The target is a MoaD/ThiS family protein from Euzebya, or possibly one domain of it.

Target sequence: MASTTVRLPGVLRPAIGGVREVSVNGTTVREAVEDLCRQHPTLTVRLFDEDGHLRRHVLCVHNGATTRLDDELALADGDELAILPAVSGG

Starting nanobody, numbered sequentially along the chain: EVQLVESGGGLVQTGDSLRLSCAASGSLSDDSTMAWFRQAPGKQRELVARVDYDGNAYYADFAKVRFTISRDTAKQTVYLQMSSLRPEDTAVYYCAVLEPFRQYWGQGTQVTVSS

All structures and binding effects described here were computed, not measured.

The first variant carried T33->N in the binder's CDR1, where threonine had packed against the target's P41. Predicted binding was stronger, and this variant became the parent. Asparagine lay against the same proline, so the contacts did not explain the gain, although a short side chain without threonine's beta branch may have fitted more comfortably.

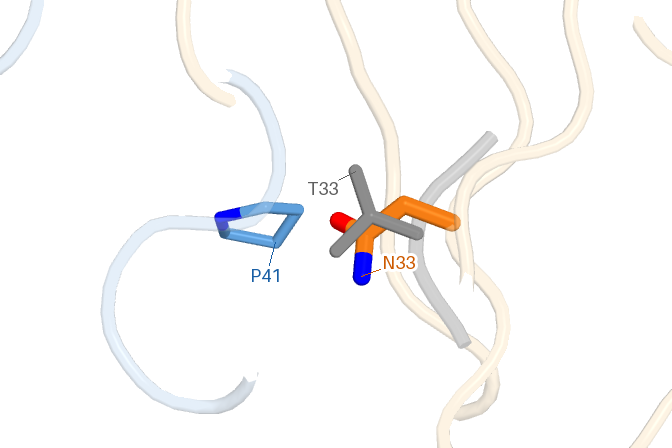
T33->N beside the target's P41, with the old side chain in gray, the new one in orange and target residues in blue. Only one of the repeated predictions is pictured each time, with dashes for its possible hydrogen bonds; the text counts only contacts that most of the models share.

F101->Q altered a CDR3 residue whose ring had rested on the target's R30, V33, E34 and F48. The modelled interaction got much weaker, and the parent was kept. No reliable binding arrangement emerged. A flexible, polar amide was probably a poor substitute for a flat ring against valine, phenylalanine and the carbon stems of the charged residues.

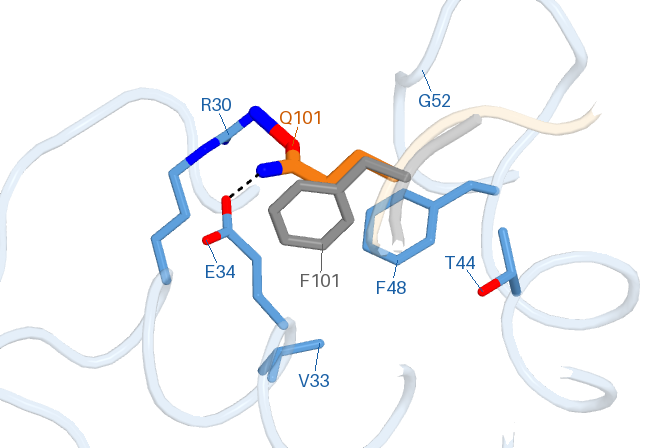
F101->Q with the target's R30, V33, E34, T44, F48 and G52.

F101->H put an imidazole in place of the same phenyl ring on that target patch. This change was expected to hurt and was not retained. Histidine packed only on the target's E34, which suggested that a smaller, more polar ring filled the site less well.

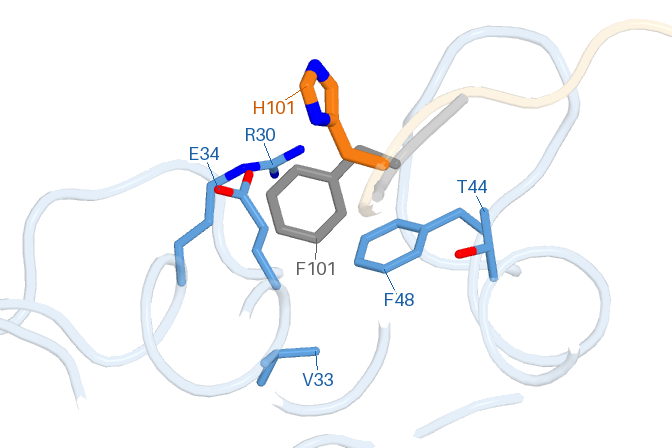
F101->H with the target's R30, V33, E34, T44 and F48.

In CDR2, R50->W replaced an arginine that had leaned on the target's P41. Computed binding went down, so arginine stayed. Tryptophan still touched the proline but found no additional partner. Aromatic rings often stack well on proline, yet here a rigid ring may have been harder to accommodate than a flexible chain.

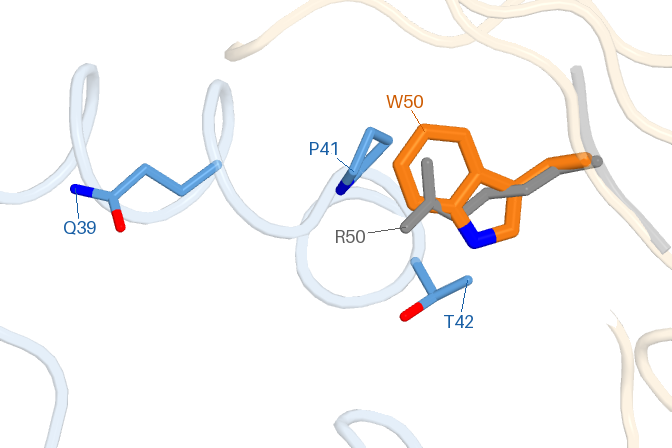
R50->W near the target's Q39, P41 and T42.

R50->Y exchanged that arginine, again next to the target's P41, for a phenol ring. The variant was expected to be a much weaker binder and was discarded. It could not be placed on the target with confidence. Since tyrosine is smaller than tryptophan, bulk alone seemed an unlikely cause, and arginine's flexibility or charge may have mattered.

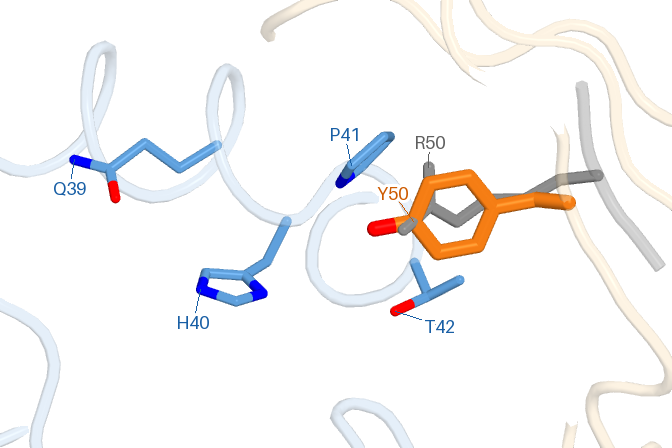
R50->Y near the target's Q39, H40, P41 and T42.

Y58->Q changed a CDR2 tyrosine that had no consistent contact with the target. Predicted binding was weaker, and the parent stood. Glutamine made no lasting contact either, leaving the loss unexplained by the interface. The tyrosine may have supported neighbouring binder residues.

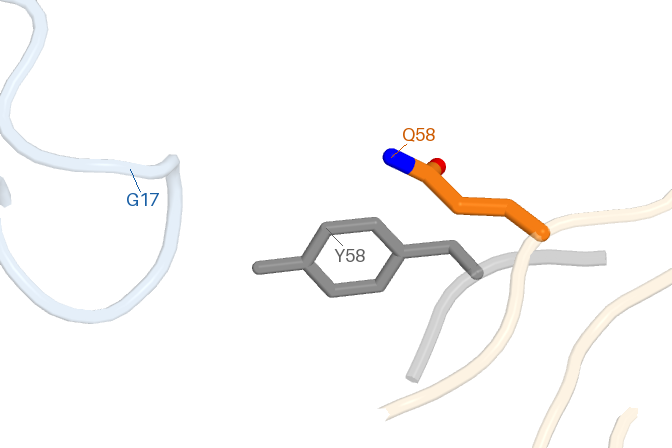
Y58->Q with the target's G17.

N33->K lengthened the CDR1 side chain that sat against the target's P41 and gave it a positive charge. Computed binding fell sharply, and asparagine was retained. The models gave no dependable complex. Lysine was plausibly too long for the space beside the proline, and its charge may have been unwelcome near the target's R38.

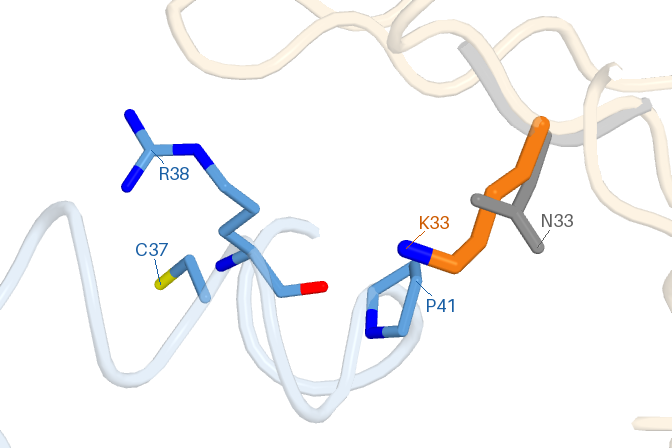
N33->K, laid onto the parent's pose, with the target's C37, R38 and P41.

L98->M changed a CDR3 leucine that had packed on the target's P41, T42 and V45. Predicted binding was essentially unchanged, and the parent kept its leucine. Methionine covered the same residues, while the binder's Q103 gained a contact with the target's V45. This largely nonpolar stretch of helix apparently accepted either hydrophobic shape.

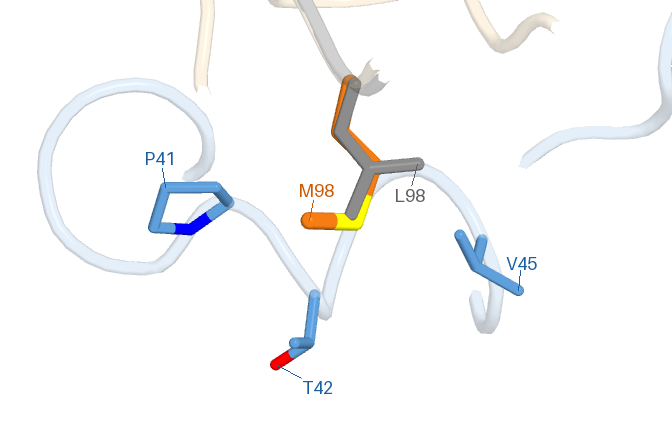
L98->M with the target's P41, T42 and V45.

F101->W enlarged the CDR3 ring that lay on the target's R30, V33, E34 and F48. The change was expected to hurt considerably and was dropped. Tryptophan merely grazed the target's E34 and G52, and a new contact between the binder's P100 and the target's C37 did not compensate. The fused rings were probably too wide to settle where phenylalanine had.

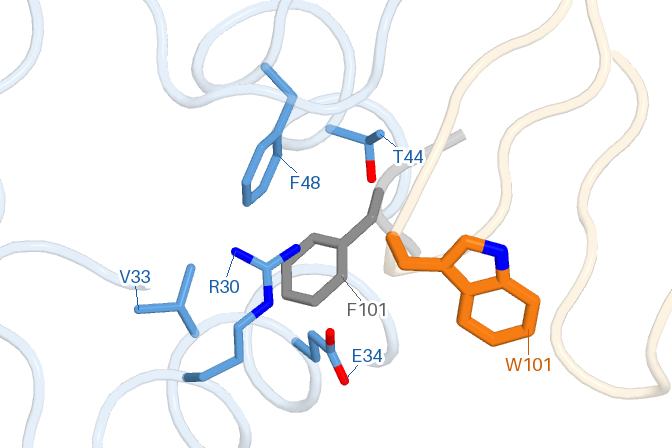
F101->W with the target's R30, V33, E34, T44 and F48.

Q103->P replaced a CDR3 glutamine that had hydrogen-bonded to the backbone of the target's T44 and F48 and packed on its E50. The modelled interaction got stronger, and this variant, now carrying N33 and P103, became the parent. Proline packed on the target's T44, F48 and D49. The neighbouring binder residue R102 gained a hydrogen bond to the backbone of the target's E50, along with packing on E50 and D51. Meanwhile the binder's L98 lost the target's V45, and its P100 lost the target's R38. Proline restricts backbone rotation, so it may have held CDR3 in a shape that suited the target's loop well enough to outweigh the lost hydrogen bonds.

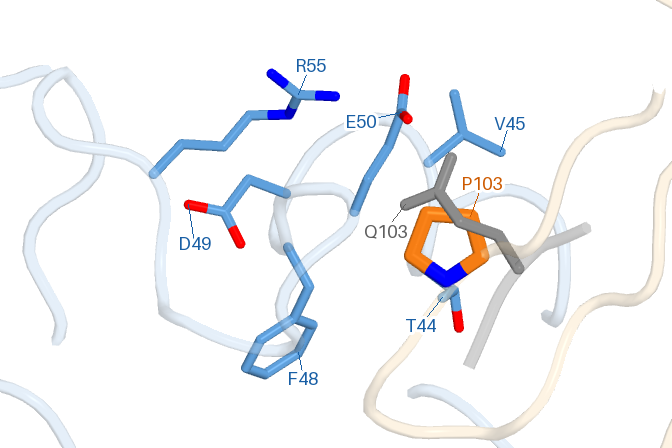
Q103->P with the target's T44, V45, F48, D49, E50 and R55.

F101->Y added a hydroxyl to the ring that had packed on the target's R30, V33, E34 and F48. Computed binding went up, and the change joined N33 and P103 in the new parent. Tyrosine packed on the target's E34 and hydrogen-bonded through its own backbone to the target's R30, but no longer packed on V33 or F48. The binder's P100 regained the target's R38 and lost a backbone hydrogen bond to its T44, while the binder's R102 stopped packing on the target's E50 and D51. These mixed shifts gave no single explanation. Tyrosine perhaps preserved a suitable ring width while tolerating the charged surroundings better, although no bond was attributed to its hydroxyl.

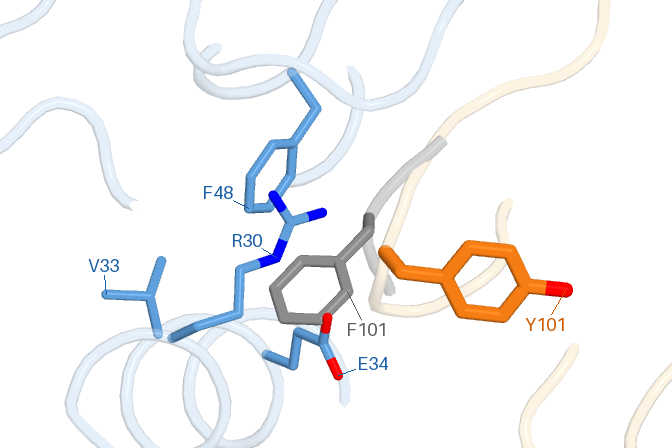
F101->Y with the target's R30, V33, E34 and F48.

P103->A removed the binder's proline ring from its place against the target's T44, F48 and D49. Predicted binding was far weaker, so proline remained. Alanine only brushed the target's T44, V45 and E50. A methyl group probably supplied too little surface and none of the ring's restraint on the backbone.

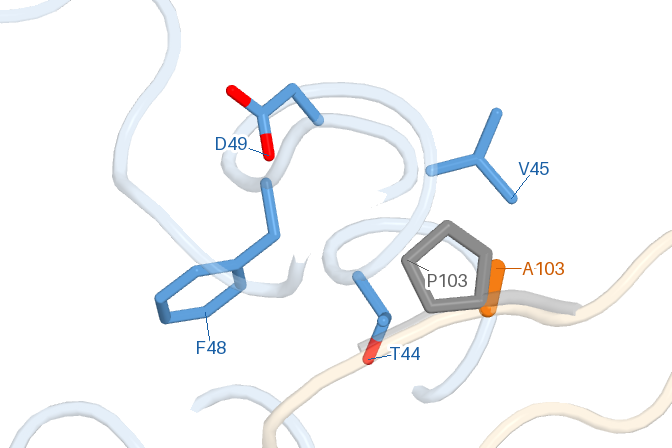
P103->A with the target's T44, V45, F48 and D49.

P103->S substituted a small polar residue for the same proline on the target's T44, F48 and D49. The variant was expected to be a weaker binder and was set aside. Serine made only glancing contact with the target's T44, D49 and E50, though the binder's R102 again packed on the target's D51. The loss was milder than with alanine, perhaps because a hydroxyl better suited this polar edge, but proline's fit was evidently not reproduced.

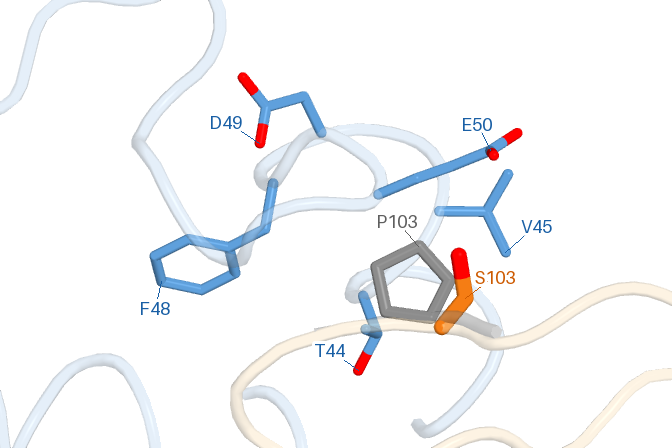
P103->S with the target's T44, V45, F48, D49 and E50.

In CDR1, D31->G removed an aspartate that had packed against the target's R38 and formed a salt bridge with it. Computed binding stayed about level, and the parent was left as it was. Glycine had no persistent contact with the target. The salt bridge therefore seemed to contribute little, as can happen when water competes for both charges.

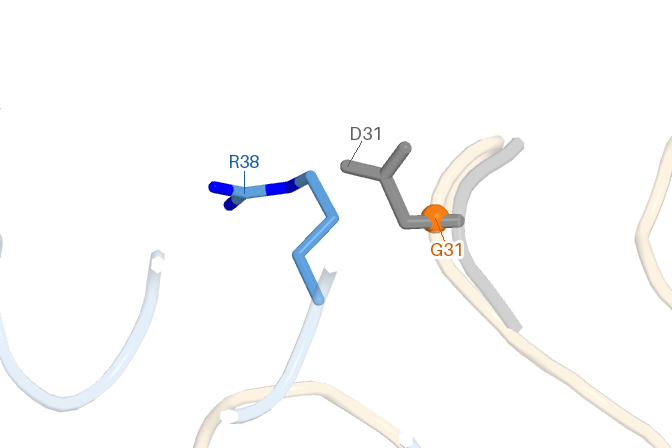
D31->G with the target's R38.

P103->L placed a larger, branched side chain where proline had met the target's T44, F48 and D49. The modelled interaction weakened greatly, and the change was rejected. No convincing bound arrangement was found. Hydrophobicity alone appeared insufficient here, and leucine may have crowded the target's loop while freeing the binder's backbone.

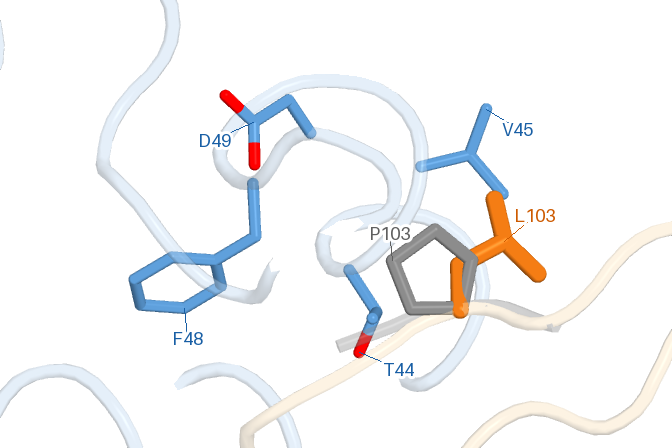
P103->L, laid onto the parent's pose, with the target's T44, V45, F48 and D49.

L98->D put a negative charge at a CDR3 position whose leucine, in this parent, packed on the target's P41. This was expected to hurt badly, and leucine was kept. The variant had no well-defined position on the target. Pressing a carboxylate against a largely nonpolar surface would strip away its water with little in return, consistent with the earlier tolerance of methionine.

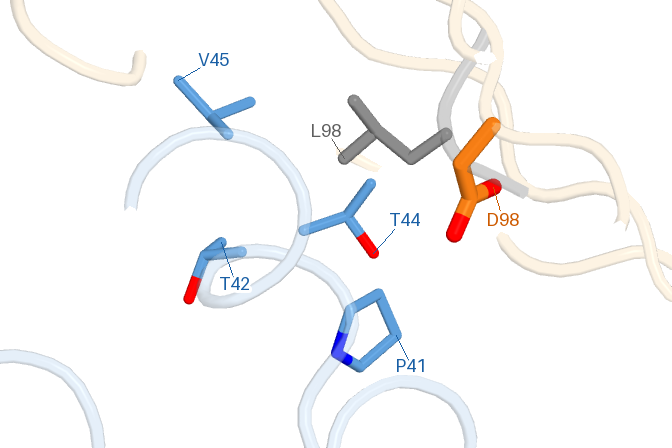
L98->D, laid onto the parent's pose, with the target's P41, T42, T44 and V45.

E99->L changed a CDR3 glutamate whose backbone had hydrogen-bonded to the target's T44. Predicted binding was much the same, and the change was not adopted. Leucine kept that bond, and the binder's R102 picked up packing on the target's D51. Because the bond came from the main chain, the identity of the side chain probably mattered little.

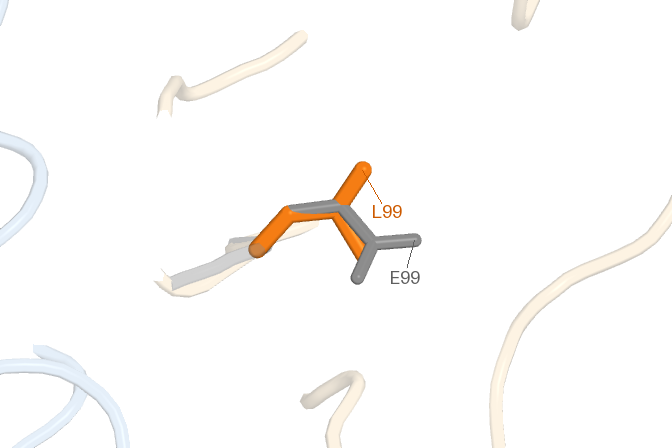
E99->L, with no target residue close enough to be drawn.

N33->M replaced the CDR1 asparagine on the target's P41 with a longer, nonpolar residue. Computed binding dropped steeply, so asparagine stayed. The models settled on no trustworthy complex. As uncharged methionine fared like lysine, length was a likelier shared cause than charge.

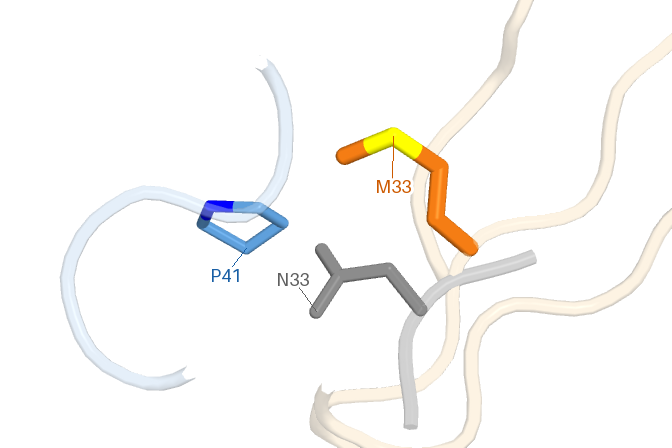
N33->M beside the target's P41.

The best design overall combined T33->N, Q103->P and F101->Y. It was expected to be a much stronger binder than the starting nanobody, and its interface was modelled with confidence.

Final sequence: EVQLVESGGGLVQTGDSLRLSCAASGSLSDDSNMAWFRQAPGKQRELVARVDYDGNAYYADFAKVRFTISRDTAKQTVYLQMSSLRPEDTAVYYCAVLEPYRPYWGQGTQVTVSS

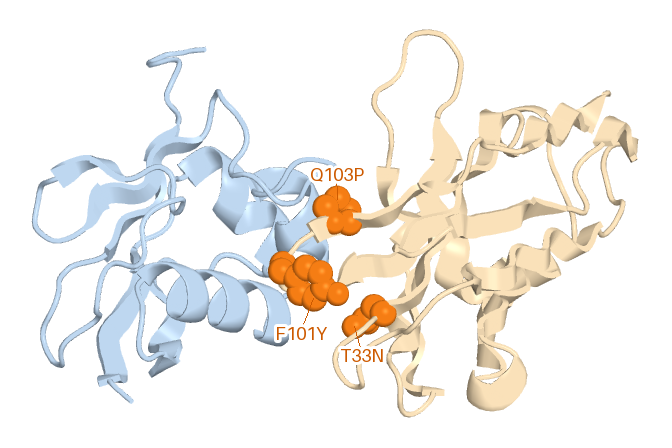
The whole final complex, with the target in pale blue, the binder in pale orange and the side chains that differ from the start as orange spheres.

The predictions favored a binder that covered the target's helical surface from R30 to V45 and reached the adjoining loop from F48 to G52, mainly through CDR3. Binder position 101, facing the target's R30 and E34, called for a single six-membered aromatic ring, preferably tyrosine, whereas glutamine, histidine and tryptophan were disfavored. Position 103 did best with proline against the target's T44, F48 and D49. Neither the original glutamine nor alanine, serine or leucine matched it.

Around the target's P41, the predictions favored a short side chain at binder position 33, ideally asparagine, together with arginine at 50 and leucine or methionine at 98. They argued against long side chains at 33, tryptophan or tyrosine at 50, aspartate at 98, and glutamine in place of the binder's Y58. The binder's P100, R102 and framework residues F37 and W105 also touched the target but were never varied, while positions 31 and 99 each tolerated a very different residue. Overall, the predictions favored side chains closely matched in size and shape over added bulk, with little reliance on the salt bridge to the target's R38.